# Substitutions in a nanobody against a KilA-N domain-containing protein

The target is a KilA-N domain-containing protein from Bacteroidota.

Target sequence: MAKQHLIVKEVAIRTLKTNGNDFICITDIAKQKNSLEPKDVVKNWFRLKNTLEYLGLWEQLNNPNFKGVEFDPLLKEAGSNAFTMSPTRWIELTNAIGIVTKSGAGGGTFAKRKTN

Starting nanobody, numbered sequentially along the chain: EVQLVESGGGLVQAGGSLRLFCAASGFKVGIYIMAWLRQAPGKRREWVADINVLGDTYYADSVKDRFTISRDNAKNTVSLQMNSLKPEDTAIYFCARGSYAGTIGPSGNVDEYGYWGQGTQVTVSS

Predicted complex (target, then binder):
Amino acid sequence: MAKQHLIVKEVAIRTLKTNGNDFICITDIAKQKNSLEPKDVVKNWFRLKNTLEYLGLWEQLNNPNFKGVEFDPLLKEAGSNAFTMSPTRWIELTNAIGIVTKSGAGGGTFAKRKTN
Amino acid sequence: EVQLVESGGGLVQAGGSLRLFCAASGFKVGIYIMAWLRQAPGKRREWVADINVLGDTYYADSVKDRFTISRDNAKNTVSLQMNSLKPEDTAIYFCARGSYAGTIGPSGNVDEYGYWGQGTQVTVSS
Repeated sequence: MAKQHLIVKEVAIRTLKTNGNDFICITDIAKQKNSLEPKDVVKNWFRLKNTLEYLGLWEQLNNPNFKGVEFDPLLKEAGSNAFTMSPTRWIELTNAIGIVTKSGAGGGTFAKRKTN
Repeated sequence: EVQLVESGGGLVQAGGSLRLFCAASGFKVGIYIMAWLRQAPGKRREWVADINVLGDTYYADSVKDRFTISRDNAKNTVSLQMNSLKPEDTAIYFCARGSYAGTIGPSGNVDEYGYWGQGTQVTVSS
């Protein structure tokens, strides 16, 4: 019997391409996991130590304005129950450019896609 | 402290050119939407152009193809090259920063820019 691909109802996943960078809307991905509270899914992702390690590695390799001195203490705190983080806070503390946001209707958080 | 200082304004004849400069301090221009706004006498402040974190540029229809916004992250400056100036371009021009770091929109809305400088006067004579 031939295998069939199940095409689950596709949520439109927005992307941005500019200046050699390719971004994907992680808010839209989060909606697939929790359509009622996608911002909580994104926020929980930013609390994870492994997430910040990944994001910080990309910034250190690609962003000369990245504030590594602000990043290091955040990594030490990440993973604790009291630790919180948001996309906006991450950007303000570290000068990150691998995360951007769009406000208003159709807004969301966009992350630089892995290029490996 | 966030500060924006505009310069390069002046009096110019119609058809002429000017280049405006904005020196920013207290933040990095590369992680915010940066914009030029203007206010003509008796009118409300209007959006002219912006450049987002990703380097995309957007222009009001009235200035499209005549004005060019640019950013220099190393000098922490924003500039506006204004060509083919018209008397209707006469205004105080303000350098403005978006309210939130990392935001790439909405553009074209004056109310999304929470900080601006004192402005620089541009006067275009006929």

All structures and effects on binding described here are computed predictions, not measurements.

## Round 1: L54M and I104L

Relative to the starting design, our first reference, L54M with I104L weakens the predicted association. In the reference, L54 in CDR2 rests against target T18 and F23, and I104 in CDR3 against target V100 and K102. Both replacements stay hydrophobic, so shape may matter, but the variant cannot be placed reliably.

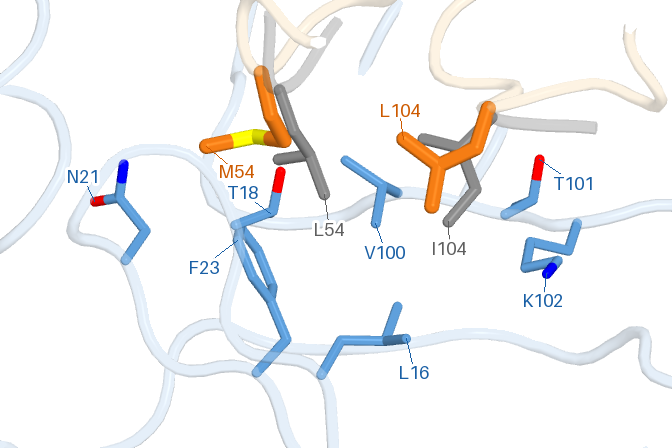
L54M and I104L near target F23, V100 and K102, with old side chains gray, new ones orange and target residues blue. Only one of the repeated predictions is pictured each time, with dashes for its possible hydrogen bonds; only those that persist from model to model count as bonds in the text.

## Round 2: L54F and G105Y

Swapping in L54F and G105Y is expected to leave a weaker binder. Binder G105, in CDR3, originally makes backbone hydrogen bonds to target S103. Two added rings may crowd the interface, although their placement is uncertain.

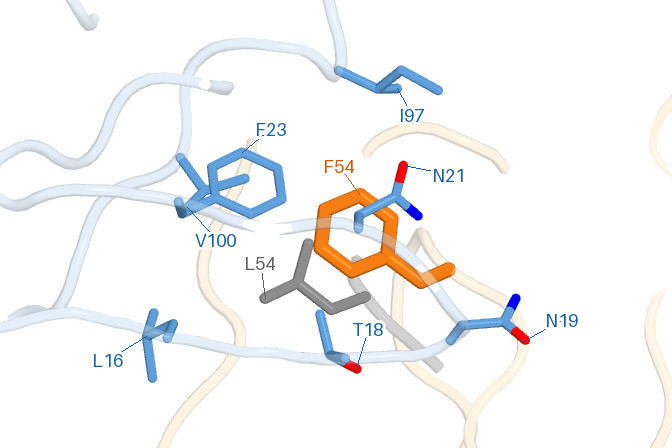
L54F beside target T18, N19 and F23.

## Round 3: G55L and I104S

The G55L and I104S variant is predicted to bind worse than the reference. Binder G55 only grazes target N19, whereas I104 supplies nonpolar packing that serine probably cannot replace. No dependable complex emerges, and either substitution could be responsible.

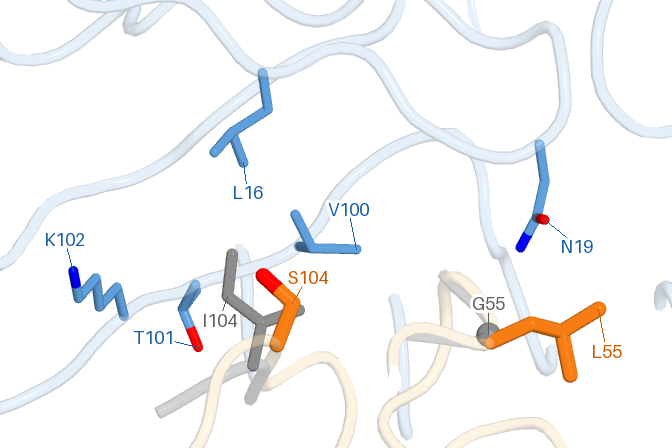
I104S and G55L, laid onto the reference pose, near target N19, V100 and K102.

## Round 4: V53W and E112L

Compared with the reference, V53W with E112L weakens the modelled association. Binder V53 in CDR2 sits against target V100, and E112 in CDR3 brushes target S103. Tryptophan may be too large here, but the new contacts are unresolved, and removing a charge could also matter.

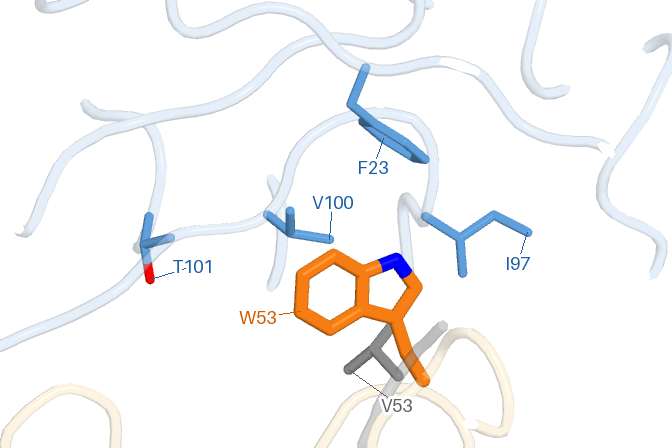
V53W, overlaid on the reference pose, near target F23, I97 and V100.

## Round 5: I31F

Introducing I31F leaves a weaker predicted binder. I31, in CDR1, leans on target N95. The variant has no trustworthy binding geometry, but this single change suggests that a branched aliphatic side chain fits better than a ring.

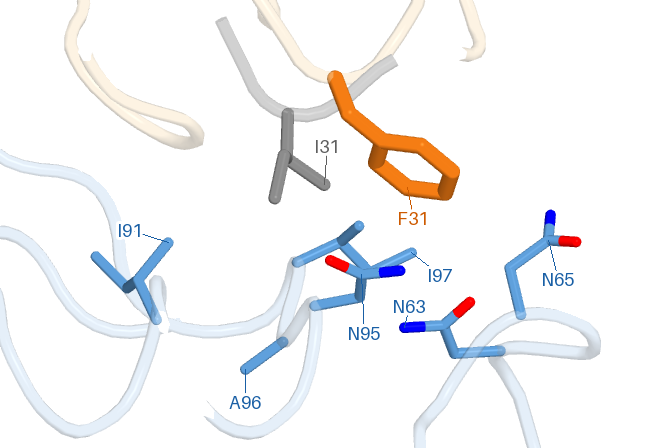
I31F among target N65, I91 and N95.

## Round 6: Y100R and A101P

The Y100R and A101P variant is predicted to be a far better binder than the reference. In CDR3, Y100 has no steady partner, whereas R100 hydrogen-bonds to target T88. P101 keeps alanine's packing against target I91 and E92 and adds T88. Elsewhere, binder K28 meets target N65, and binder G105 loses a hydrogen bond to target S103.

Arginine offers a long-reaching hydrogen-bond donor, while proline may stiffen the loop against the target helix. Their contributions cannot be separated, and both pass into the new reference.

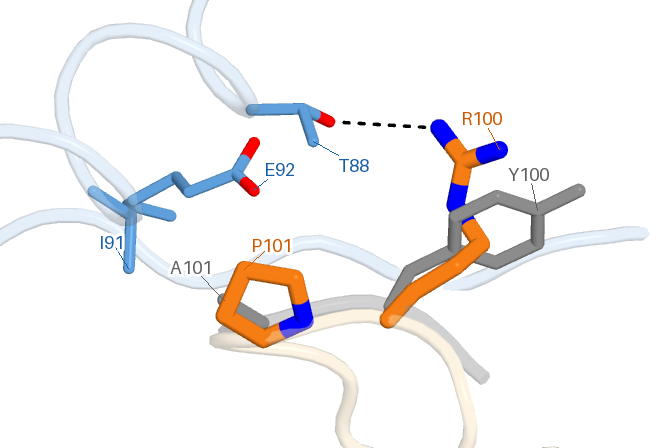
A101P and Y100R facing target T88, I91 and E92.

## Round 7: T103S

Relative to the new reference, T103S strengthens the computed association. The binder's threonine hydrogen-bonds to the backbone of target T101, which serine hardly reaches. However, binder R100 switches its hydrogen bond from target T88 to T101, and binder G105 gains backbone pairing with target S103. Removing a methyl group may let the neighbouring CDR3 residues settle better. T103S joins the reference.

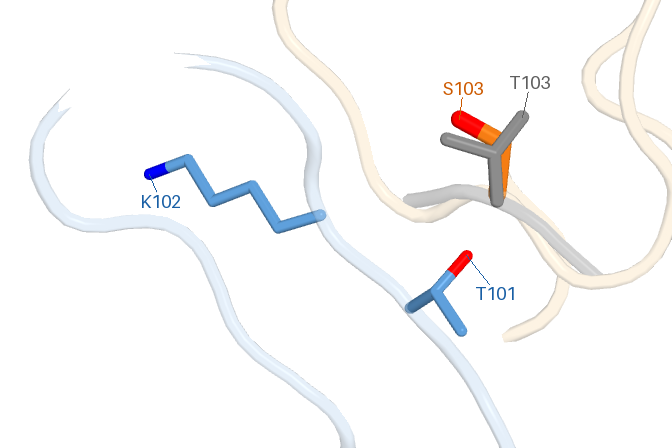
T103S beside target T101 and K102.

## Round 8: S103G and G105Y

Swapping in S103G and G105Y is expected to leave a far weaker binder. Binder S103 makes little contact, while G105 pairs with the target backbone. Adding flexibility at one position and bulk at the other may distort CDR3, though no reliable structure confirms this.

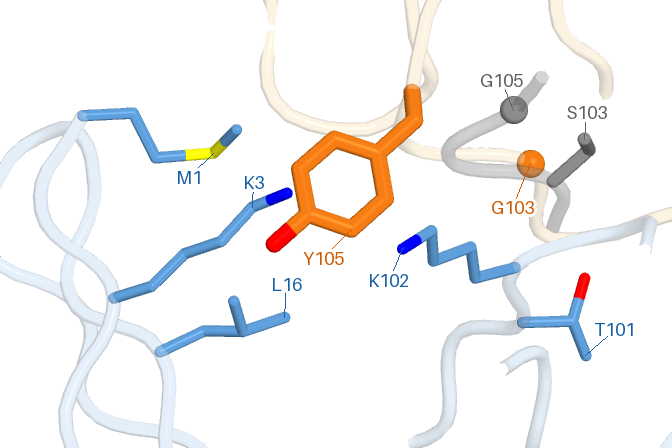
G105Y and S103G near target M1, T101 and K102.

## Round 9: P101G

The P101G variant is a far worse predicted binder than the reference. Proline covers target T88, I91 and E92, and with glycine the nanobody finds no convincing placement. This isolates the importance of position 101, probably through both the ring's packing and its restraint of the backbone.

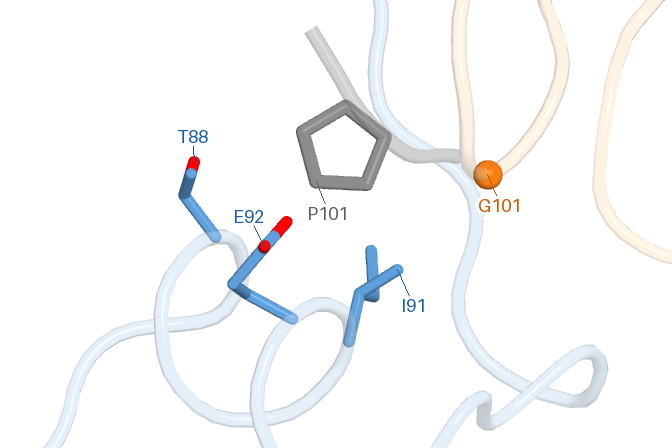
P101G opposite target T88, I91 and E92.

## Round 10: L54A and P101D

Against the reference, L54A with P101D greatly weakens the predicted association. Alanine shortens a side chain that lies against target T18, N21 and F23. Aspartate puts a negative charge where proline meets target I91 and the acidic E92. Either could hurt, but the bound arrangement is uncertain.

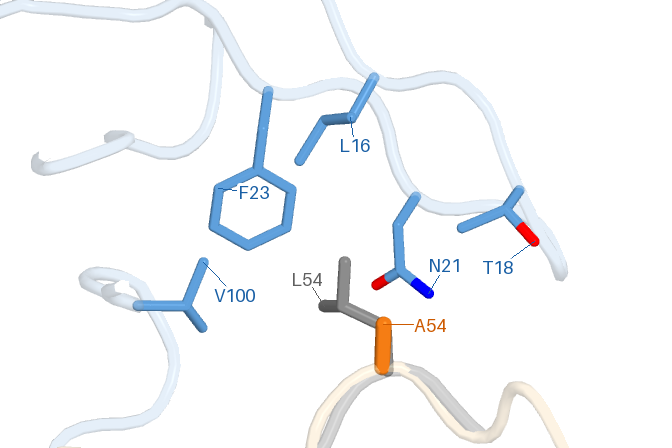
L54A, superimposed on the reference pose, near target T18, N21 and F23.

## Round 11: G105F

Introducing G105F leaves a much weaker binder in the prediction. Glycine's backbone pairing with target S103 disappears, and phenylalanine only skims target T101 and S103. Binder R100 also loses its hydrogen bond to target T101. The ring seems to disturb the loop while offering almost no packing in return.

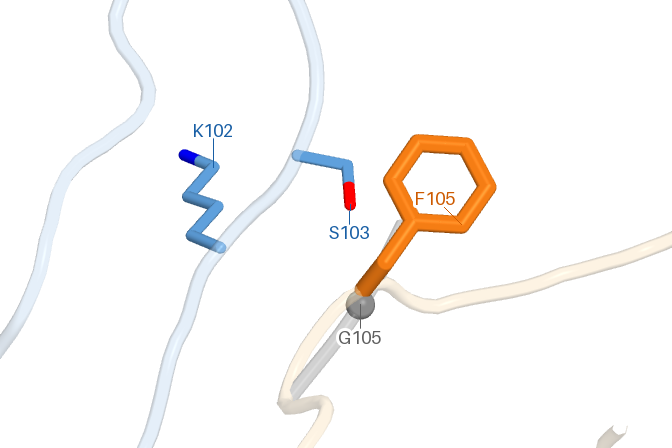
G105F beside target K102 and S103.

## Round 12: R100H and I104Q

The R100H and I104Q variant is computed to bind far worse than the reference. There, binder R100 hydrogen-bonds to target T101 and S103, and binder I104 nestles among target V100, K102 and F110. Histidine's shorter reach and glutamine's polarity are plausible causes, although the new contacts cannot be assigned.

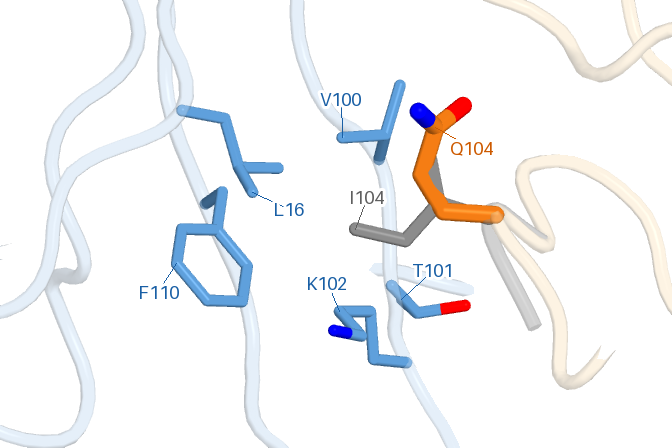
I104Q among target V100, K102 and F110.

## Round 13: R100L and G102T

Relative to the reference, R100L with G102T sharply weakens the modelled association. Leucine cannot make arginine's side-chain hydrogen bonds. Binder G102 pairs backbone to backbone with target T101, a close approach that threonine might obstruct. With no credible complex, both explanations remain open.

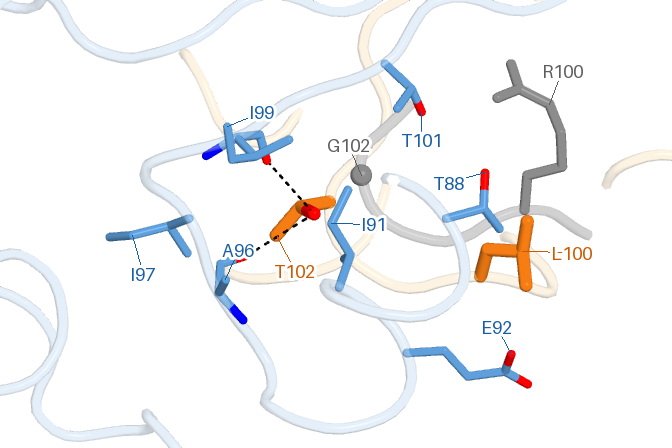
G102T and R100L near target T88, I91 and T101.

## Round 14: G55L and P101N

Swapping in G55L and P101N is predicted to leave a far weaker binder. In the reference, the backbone of G55 hydrogen-bonds to target N19, and P101 lies on the target helix. Glycine and proline both have distinctive backbone preferences, so replacing them may reshape both loops. Where this variant sits is unclear.

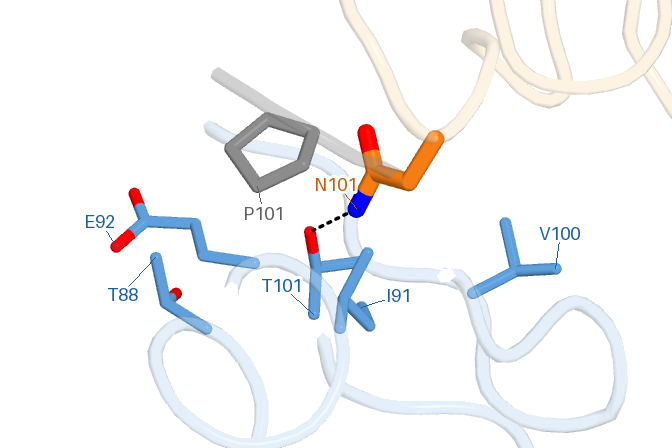
P101N facing target T88, I91 and E92.

## Round 15: I104W and G105H

The I104W and G105H variant is expected to bind far worse than the reference. The original residues make backbone hydrogen bonds to target T101 and S103, respectively. Adjacent rings may prevent CDR3 from lying along the target strand, though the prediction settles on no clear arrangement.

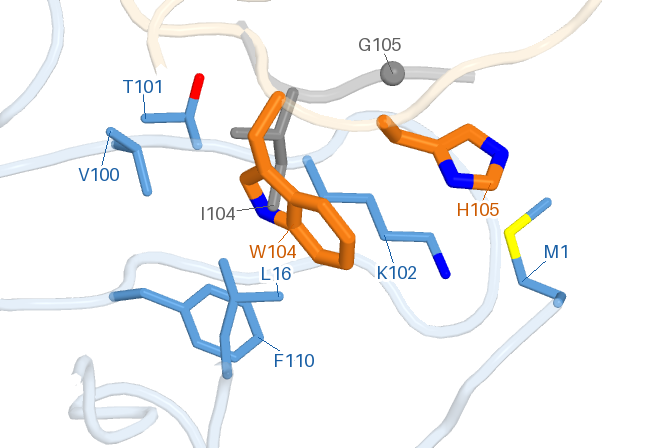
I104W and G105H near target V100, T101, K102 and F110.

## Round 16: I31F and L54F

Compared with the reference, I31F with L54F greatly weakens the computed association. Binder F31 keeps target N95 and adds N65 and I97. Binder F54 keeps target T18 and F23 and adds L16 and V100, but loses the packing on N21 and the backbone hydrogen bonds to N19 and N21.

Binder V53, G55 and P101 also lose their contacts with target V100, N19 and T88, respectively. The larger side chains apparently gain local contact at the expense of the overall fit.

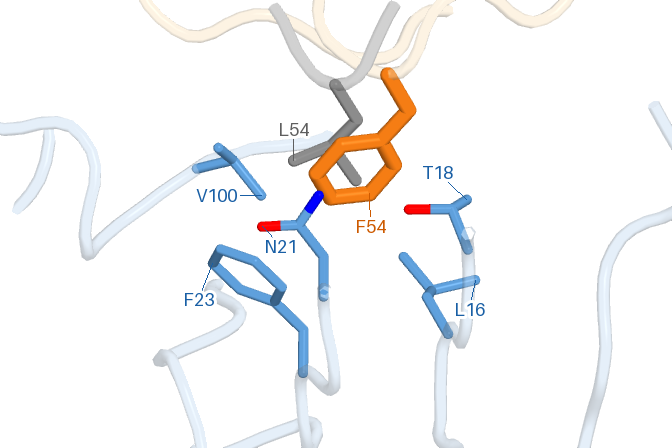
L54F among target L16, T18, F23 and V100.

## Round 17: I104Y and G105K

Introducing I104Y and G105K leaves a far weaker predicted binder. Tyrosine replaces the compact isoleucine next to target V100, and lysine could bring positive charge near target K102. Crowding or repulsion is plausible, but the geometry is too uncertain to tell.

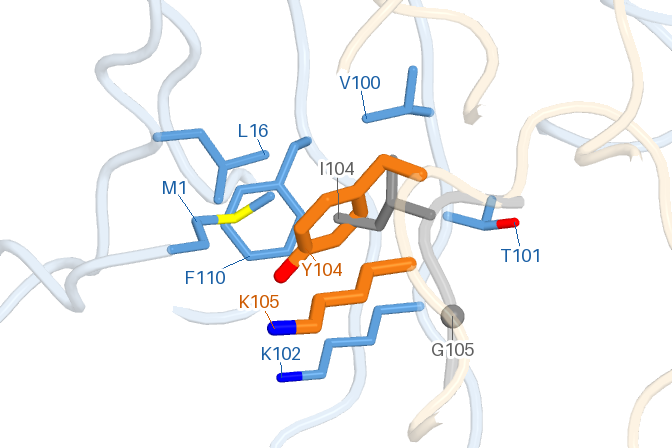
I104Y and G105K near target V100, K102 and F110.

## Round 18: K28H and V53P

The K28H and V53P variant is predicted to be a better binder than the reference. In CDR1, H28 keeps lysine's packing against target N65, adds a hydrogen bond to it and reaches target N95. Histidine's polar ring plausibly suits these two amides.

P53 touches target V100 less than valine does. Binder R100 and G105 lose their hydrogen bonds to target T101 and S103, respectively, and binder I104 leaves target F110. The contacts reveal no benefit from proline, yet histidine is not tested alone and cannot take sole credit. Both substitutions are kept.

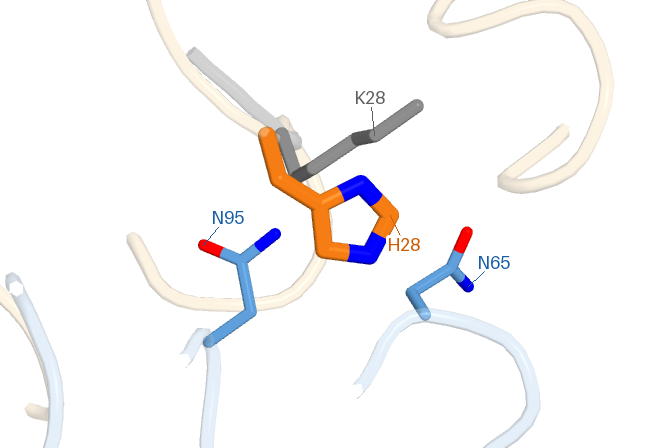
K28H beside target N65 and N95.

## The resulting design

The best design carries K28H, V53P, Y100R, A101P and T103S. It is predicted to bind far better than the starting nanobody, with a confidently modelled interface.

Final sequence: EVQLVESGGGLVQAGGSLRLFCAASGFHVGIYIMAWLRQAPGKRREWVADINPLGDTYYADSVKDRFTISRDNAKNTVSLQMNSLKPEDTAIYFCARGSRPGSIGPSGNVDEYGYWGQGTQVTVSS

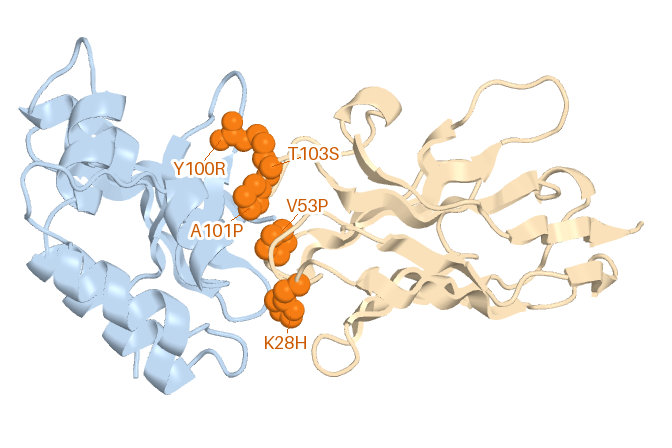
The final complex, with the target pale blue, the binder pale orange and side chains that differ from the start as orange spheres.

## What this target wants from a binder

In CDR3, the predictions favor proline at 101 against target T88 and E92, and serine over threonine at 103. Binder G102 and I104 pair with the backbone of target T101, while the isoleucine side chain meets target M1, V100 and K102. Arginine at 100 is retained, although it is never tested alone and is not among the final design's main contacts.

In CDR2, they favor leucine at 54 against target T18, N21 and F23, supported by hydrogen bonds from binder G55 to target N19 and from binder D56 to target T18 and N19. In CDR1, they favor isoleucine at 31 against target I91 and N95. Histidine at 28, introduced together with proline at 53, engages target N65 and N95.

The predictions argue against phenylalanine at binder positions 31 and 105 and glycine at 101. Paired substitutions also discourage, less specifically, replacing L54, G55, G102 or I104, putting polar side chains at 101, or adding other bulky residues at 105. Overall, they favor compact side chains that let the binder's backbone lie close to the target.